# Editing a nanobody against YALI0E21219p

A leucine on one helix of YALI0E21219p met the starting nanobody from two directions, touching both its framework and its CDR3 loop. Around that leucine lay other nonpolar side chains, serines and several charged residues.

The target sequence: MAKVSCDVSSSRRKSRKAHFSASSAERRILMSAPLSKELREKYKIRSLPIRKDDTVTVARGAYKGREGKVSQVYRLKFSVQVNSVSKDKASGAAVPVNFNASKLLITSLNLDADRKALIKRKSGVDCE

The starting nanobody: DVQLVESGGGLVQPGGSLRLSCAASGRTSDADTTGWFRQAPGKAREFVVAILGGGHINDAVSLEGRFTISRDNAKNTVYLQINSLRPEDTAVYYCASVQPYDDDDGYSSVGPLYWGQGTLVTVSS

The two are predicted to dock like this:
């Protein structure tokens, strides 16, 4: 006879979260944003993990069309803040707007050595 | 709160194909990123493929395009099609989904990443 317990559901959900913490690398991959058509054609890559100092355009939502540089990437919160995009609090102070990376479109890449190596691994294209 | 349930795993022969499903329930959005990871016995969990909001795809180069992801927003389900199965594809396959963070709710100490329980794929003769 199968035993049924009333207190199982809360434990299962907490155990599931505790069972599977994501590594820094896994979180970074899940914080990918699509590249613009021009960048996709140039680098033969559809998306990349978003980074500080990439230039992005907001592709969806209330701020669609706004452009700016990525100012902060919060990997634990899966949120991205963009220079020049903020909202006003009731007090009148401006606060940053948090975006899901998938709502952003990368229009210019911050190309350092690590980024160039990533592009070469994914597509074989040299950035030289 | 999001719940993810994988299904479709099983025993298959080398060269076969299998389709896994990841059904999502709860607070879901078409902007969510959903990805598949796998963990073979005794190995670290590795990235397979992800579908971003808007339908863009990010896949692992080492898997040679044998893994195809798709999303059915009407069913809140993401599918992983695995073709040309090899014994080294034997693993537990997990889906993971990223939900936008909400600073106002006070749950910031736990990241907005949810995992399914996994589904076992065994490839053997």
């Amino acid at each position: 006879m199968a035993k049924v317990s009333c207190d199982v559901s809360s434990s299962r959900r907490k155990s599931r979260k505790a069972h599977f913490s994501a590594s820094s690398a896994e979180r970074r991959i899940l914080m990918s944003a699509p590249l613009s058509k021009e960048l996709r054609e140039k680098y033969k890559i559809r998306s990349l993990p978003i980074r500080k100092d990439d230039t992005v355009t907001v592709a969806r939502g209330a701020y669609k069309g706004r452009e700016g540089k990525v100012s902060q990437v919060y990997r634990l919160k899966f949120s991205v803040q963009v220079n020049s995009v903020s909202k006003d609090k009731a007090s009148g102070a401006a606060v940053p707007v948090n975006f899901n990376a998938s709502k952003l479109l990368i229009t210019s890449l911050n190309l350092d050595a690590d980024r160039k190596a990533l592009i070469k691994r994914k597509s074989g294209v040299d950035c030289e | 709160d999001v719940q993810l349930v994988e299904s479709g795993g099983g025993l298959v022969q080398p060269g076969g194909s299998l389709r896994l499903s990841c059904a999502a329930s709860g607070r879901t959005s078409d902007a969510d990123t959903t990805g598949w990871f796998r963990q073979a016995p005794g190995k670290a969990r590795e990235f397979v493929v992800a579908i971003l909001g808007g339908g863009h795809i990010n896949d692992a180069v080492s898997l040679e395009g044998r893994f195809t992801i798709s999303r059915d927003n009407a069913k809140n389900t993401v599918y992983l099609q695995i073709n040309s199965l090899r014994p080294e594809d034997t693993a537990v396959y997990y889906c993971a989904s990223v939900q936008p963070y909400d600073d106002d709710d006070g749950y910031s100490s736990v990241g907005p990443l949810y995992w399914g329980q996994g589904t076992l794929v065994t490839v053997s003769s």

Every structure and every effect on binding described here was computed, and none was measured. Numbering runs sequentially along each chain, not by an antibody scheme.

At the start, the binder's Phe37, Val98 and Leu113 gathered around the target's Leu30, with the latter two also touching its Phe78. The binder's CDR2 lay along the target's Ser32, Ala33, Pro34 and Arg46.

## L52N

Introducing L52N gave looser predicted binding than the starting design. Leu52, in CDR2, had rested against the target's Ala33, but with asparagine there the binder could not be placed reliably. An amide is probably a poor partner for alanine's methyl group. The starting design was kept.

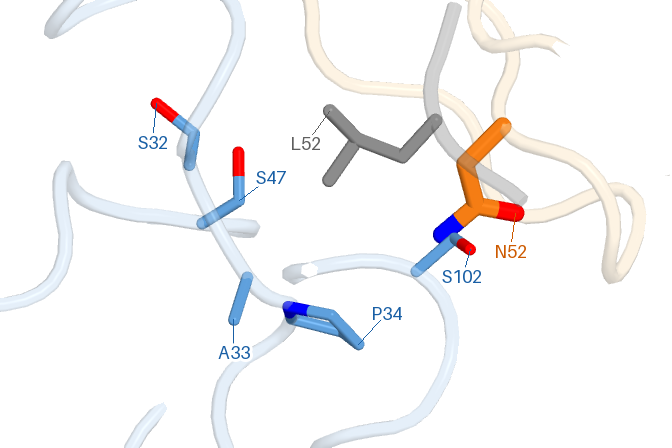
L52N near the target's Ser32, Ala33 and Pro34, with the old side chain gray, the new one orange and target residues blue. These views use one predicted model apiece and draw its polar contacts as dashes; the discussion ignores those that don't recur across predictions.

## I57L and Y114P

When the binder carried I57L and Y114P, its predicted affinity rose. In CDR2, Ile57 had packed against the target's Arg46, whereas leucine only grazed Arg46 and Ser47. In CDR3, Tyr114 had lacked a steady contact, and proline just brushed the target's Phe20. The binder shifted, bringing its Thr33 against the target's Leu30. That repositioning may explain the gain, though neither edit can be credited alone. Both were carried forward.

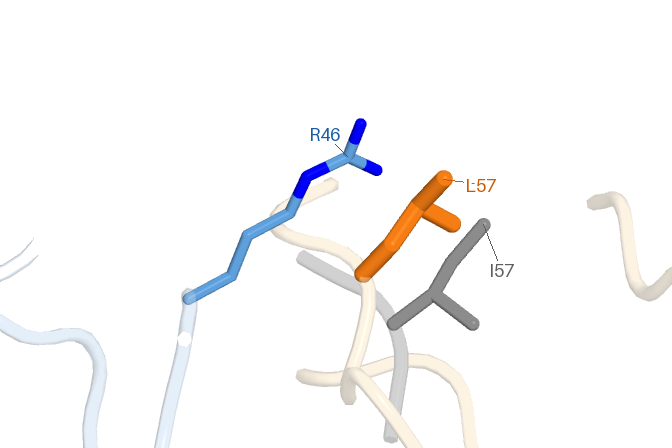
I57L beside the target's Arg46.

## Y101N, Y107M and L113E

The Y101N, Y107M and L113E mutant was expected to bind far less avidly than the best design so far, and had no dependable docking position. Of these CDR3 residues, Tyr101 had leaned on the target's Ser79 and Asn100, Tyr107 had no regular partner, and Leu113 had covered Ala22, Leu30 and Phe78. Burying glutamate in that greasy patch would be costly, although losing the ring at 101 could also have mattered.

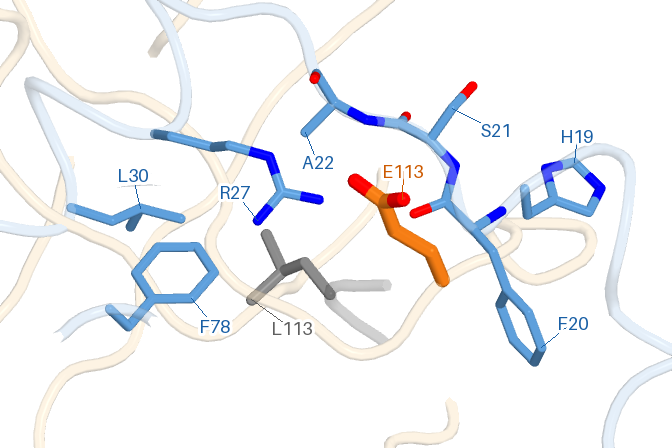
L113E laid onto the earlier design's pose, near the target's Ala22, Leu30 and Phe78.

## G111W and L113W

By the model's reckoning, the G111W and L113W variant was a much weaker binder than the best design so far. In CDR3, Gly111 had skimmed the target's Leu76, while Leu113 had fitted against Ala22, Leu30 and Phe78. No convincing complex emerged with the two tryptophans. Their rings are largely nonpolar, so bulk or a distorted loop seems the likelier problem.

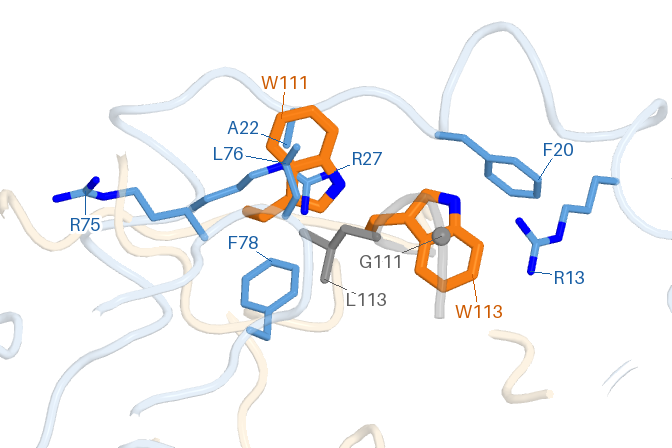
L113W and G111W laid onto the earlier design's pose, near the target's Ala22, Leu76 and Phe78.

## G53W and G54W

The predicted effect of G53W with G54W on affinity was severely detrimental. Both CDR2 glycines had lightly touched the target's Arg60, and Gly53 also its Ser102. The variant could not be docked with confidence. Adjacent tryptophans may have crowded this surface or denied the loop a turn that glycine permits.

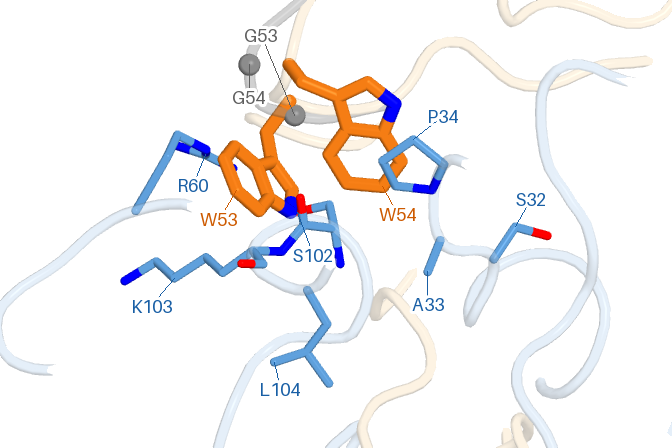
G54W and G53W laid onto the earlier design's pose, near the target's Arg60, Ser102 and Lys103.

## V98A and D105S

Introducing V98A and D105S, both in CDR3, made predicted binding much looser. Val98 had packed against the target's Leu30 and Phe78, while Asp105 had only just reached its Lys87. The binder's placement became uncertain. Alanine probably left a gap in the hydrophobic contact, but the lost negative charge cannot be excluded as a cause.

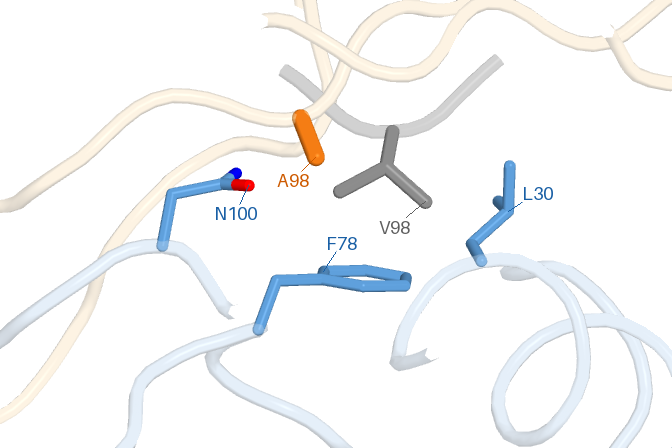
V98A beside the target's Leu30, Phe78 and Asn100.

## L57I and V98I

With L57I and V98I, the binder's predicted affinity rose. Restoring isoleucine at 57 turned a glancing contact into packing on the target's Arg46, with a backbone hydrogen bond to its Ser47. Ile98 kept valine's partners, Leu30 and Phe78, and its extra carbon may have filled the space better. Elsewhere, the binder's Asp102 gained contacts with the target's Phe99 and Asn100. Either edit could have helped, and the pair became part of the best design so far.

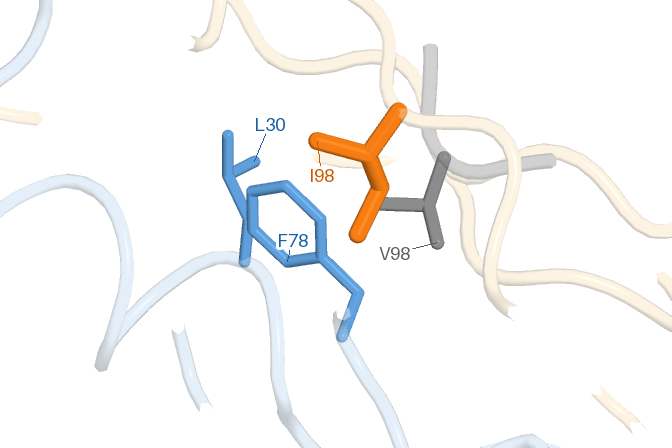
V98I beside the target's Leu30 and Phe78.

## A50V and D59G

The A50V and D59G mutant was predicted to bind less avidly than the best design so far. In CDR2, Ala50 had grazed the target's Leu30, and valine added only a faint touch on Ile29. Gly59 kept the backbone hydrogen bond to the target's Lys122 but lacked aspartate's salt bridge with Arg46. The binder moved, and its Ile57 also lost its packing on Arg46. The weakened hold on that arginine plausibly contributed.

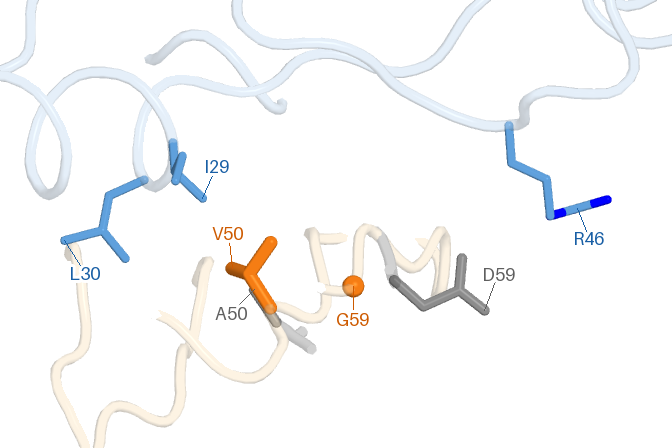
D59G and A50V with the target's Ile29, Leu30 and Arg46.

## G53L

The model rated the G53L variant a weaker binder than the best design so far. Leucine packed against the target's Arg60 and Ser102, which glycine had scarcely reached. Despite some gains elsewhere, the binder's Ala31 lost its backbone hydrogen bond to the target's Asn100, and its Pro100 left the target's Phe78 and Asn100. In this background, the new packing apparently did not repay those losses, and Gly53 stayed.

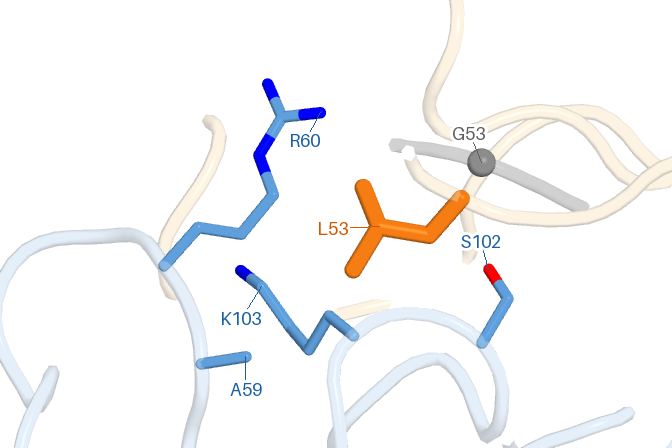
G53L beside the target's Arg60, Ser102 and Lys103.

## G35R and D104Q

The computed effect of G35R with D104Q on affinity was strongly detrimental, and no reliable pose remained. Gly35, in CDR1, had sat just within reach of the target's Leu30, an unpromising place for a long, charged arginine. Asp104, in CDR3, had packed on the target's Gly61 and Ala62, hydrogen-bonded to the Ala62 backbone and formed a salt bridge with Lys103. Neutral glutamine cannot make that bridge, so either edit could have done the damage.

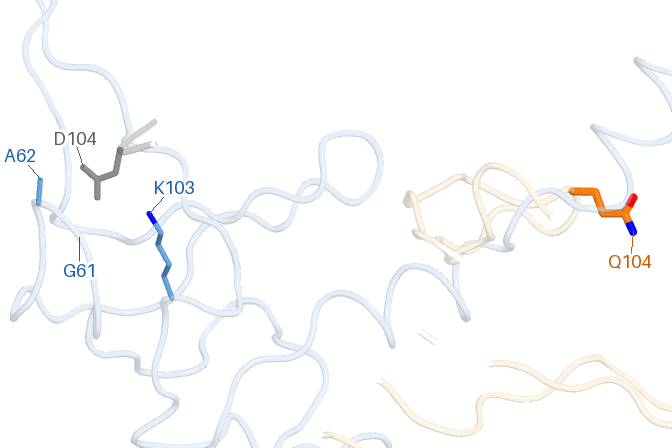
D104Q laid onto the earlier design's pose, near the target's Gly61, Ala62 and Lys103.

## D102E

Introducing D102E loosened predicted binding. The binder's Asp102, in CDR3, had nestled against the target's Phe99, Asn100 and Lys103, with a hydrogen bond to the Asn100 backbone and a salt bridge to Lys103. Glutamate made no lasting contact, and the binder's neighboring Pro100 and Tyr101 lost interactions too. Since the charge was unchanged, the extra methylene probably spoiled the fit. Aspartate was retained.

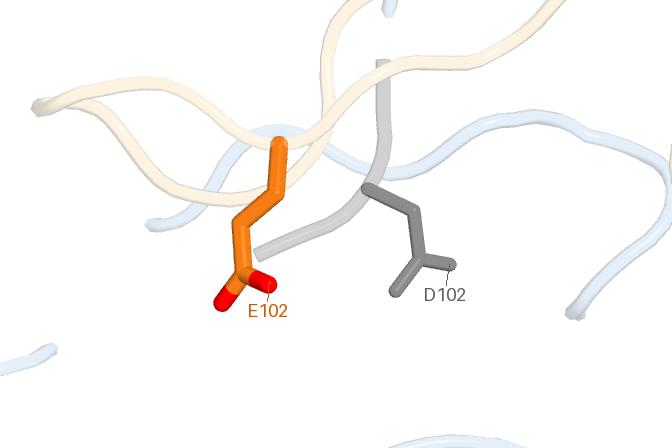
D102E with the old binder laid onto the new pose, and no target residue close enough to be drawn.

## Y107R

When the binder carried Y107R, its predicted affinity rose. Neither tyrosine nor arginine at this CDR3 position touched the target steadily, so direct contacts do not explain the result. The binder's Pro112 gained packing on the target's Ala22, Arg27 and Phe78, while its Phe37 left Leu30 and its Asp105 lost a salt bridge with Lys103. The loop may have settled differently. Arg107 was carried forward.

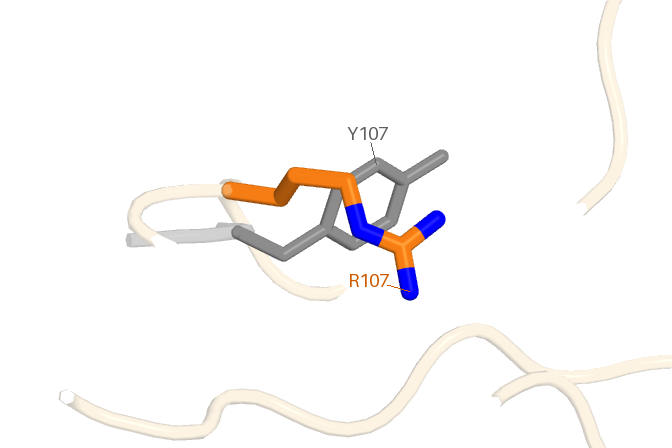
Y107R, with no target residue close enough to be drawn.

## G53L, N58Q and P114Y

The G53L, N58Q and P114Y mutant was expected to bind more avidly than the best design so far. Leu53 traded glycine's backbone hydrogen bond to the target's Ser102 for packing on Arg60, Ser102 and Lys103. Also in CDR2, Gln58 preserved asparagine's hydrogen bonding to the target's Ser32, Ser47 and Lys122, while packing on Ile29 and both serines. The restored Tyr114 gave up proline's faint contact with the target's Phe20 and Ser21.

The pose shifted, and the binder's Asp32 gained hydrogen bonds to the target's Asn100 and Ser102. G53L alone had lowered predicted affinity earlier, so its value may depend on context, or the other edits may have outweighed it. All three were kept.

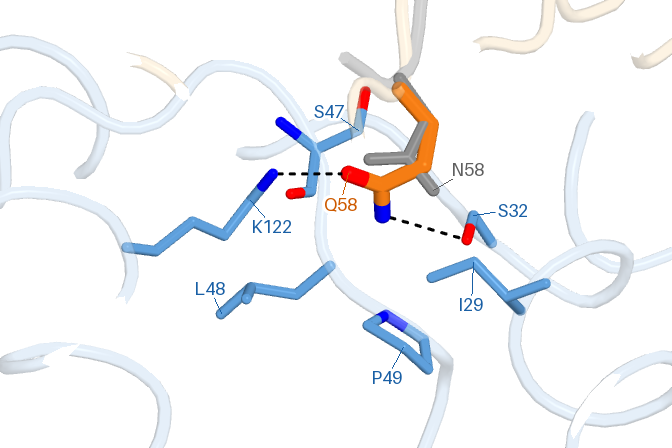
N58Q among the target's Ile29, Ser32, Ser47 and Lys122.

## G35R and R107H

By the model's reckoning, the G35R and R107H variant bound far more weakly than the best design so far, with no trustworthy placement. Gly35 had still lain close to the target's Leu30, and Arg107 had by now come to rest on its Ala62. This second large loss involving G35R suggested that arginine did not fit there, although the edit was never tested alone.

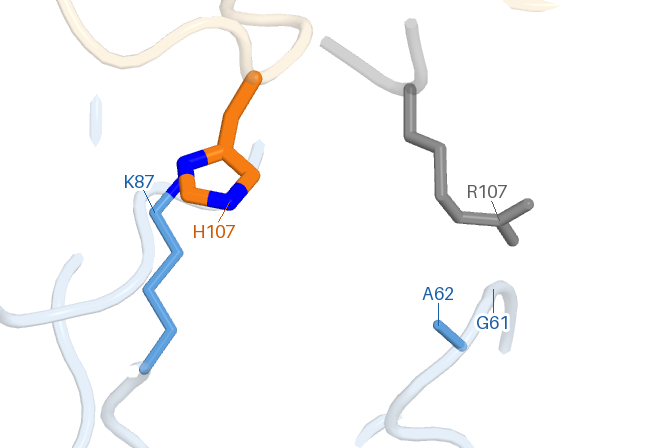
R107H laid onto the earlier design's pose, near the target's Gly61, Ala62 and Lys87.

## L52E

The predicted effect of L52E on affinity was severely detrimental. Leu52 had been packed against the target's Ser32, Ala33 and Ser102, and glutamate left the binder without a clear docking position. Together with L52N, this single edit suggested that the spot needs a nonpolar side chain, presumably because burying a polar group there costs too much.

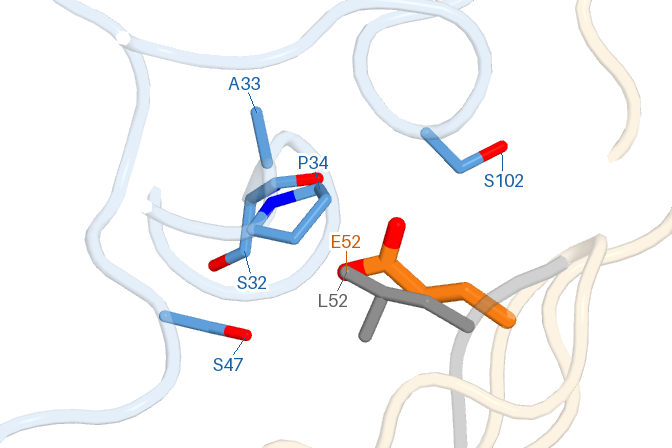
L52E laid onto the earlier design's pose, near the target's Ser32, Ala33 and Ser102.

## Q58L and V110I

Introducing Q58L and V110I gave much looser predicted binding and no credible complex. Gln58 had hydrogen-bonded to the target's Ser32, Lys122 and Ser47 backbone, which a leucine side chain cannot do. Val110, in CDR3, had packed on the target's Asn98. The lost amide seems the likelier cause, though the larger isoleucine may also have interfered.

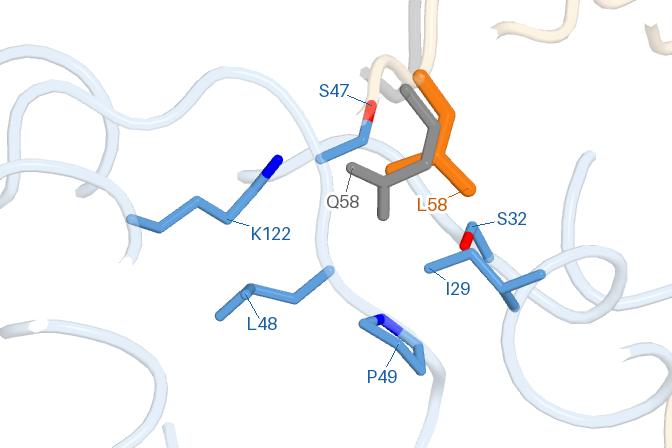
Q58L laid onto the earlier design's pose, near the target's Ser32, Ser47 and Lys122.

## G35V, Q58L and L113A

With G35V, Q58L and L113A, the binder's predicted affinity fell sharply, and its position could not be established. Valine added bulk where Gly35 had grazed the target's Leu30. Leucine again removed the amide of Gln58, and alanine shortened the side chain with which Leu113 had covered the target's Leu30 and Phe78. Any of these could have contributed.

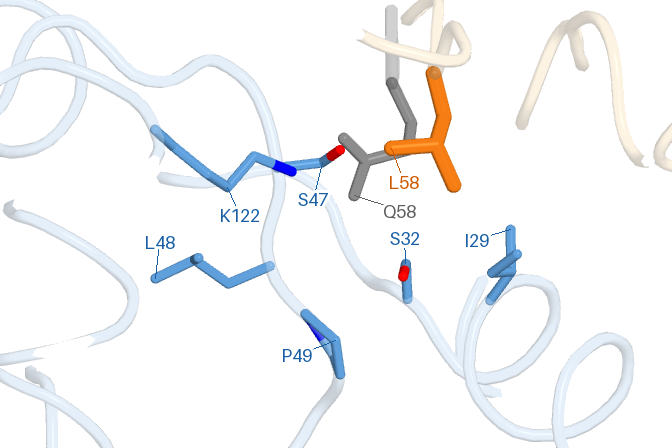
Q58L beside the target's Ile29, Ser32, Ser47 and Lys122.

## The resulting design

The best design overall came from the G53L, N58Q and P114Y edits. Because positions 57 and 114 had reverted, it differed from the start by G53L, N58Q, V98I and Y107R. It was predicted to bind far better than the starting nanobody, with a confidently modelled interface.

Its sequence: DVQLVESGGGLVQPGGSLRLSCAASGRTSDADTTGWFRQAPGKAREFVVAILLGGHIQDAVSLEGRFTISRDNAKNTVYLQINSLRPEDTAVYYCASIQPYDDDDGRSSVGPLYWGQGTLVTVSS

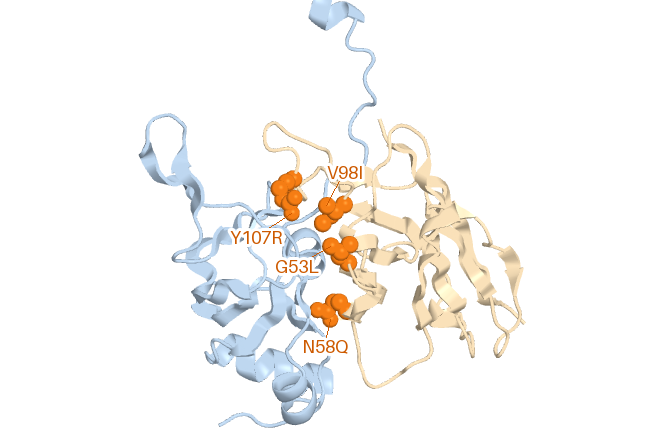
The whole final complex, with the target pale blue, the binder pale orange and side chains that differ from the start shown as orange spheres.

## What this target wants from a binder

The predictions favored medium-sized hydrophobic side chains against the target's Leu30 and Phe78, supplied by the binder's Ile98 and Leu113. Framework residues surrounded this patch: the binder's Phe37 and Phe47 met the target's Ile29, its Trp115 met Phe20, and its Arg45 paired with Glu26.

In CDR2, the predictions favored nonpolar Leu52 over the target's Ala33, an amide at 58 to hydrogen-bond with Ser32, Ser47 and Lys122, and Asp59 to pair with Arg46. Binder position 102 preferred aspartate to glutamate when tested, although its contacts were not among those of the final interface. Arg107 improved predicted binding, perhaps indirectly, while Leu53 was favored only alongside other edits.

The predictions argued most directly against asparagine or glutamate at binder position 52. They also disfavored designs that enlarged Gly35, put leucine at 58, shrank 98, placed tryptophans at 53 and 54, or made 113 charged, much larger or much smaller. Those edits came in combinations, so each warning is less certain on its own.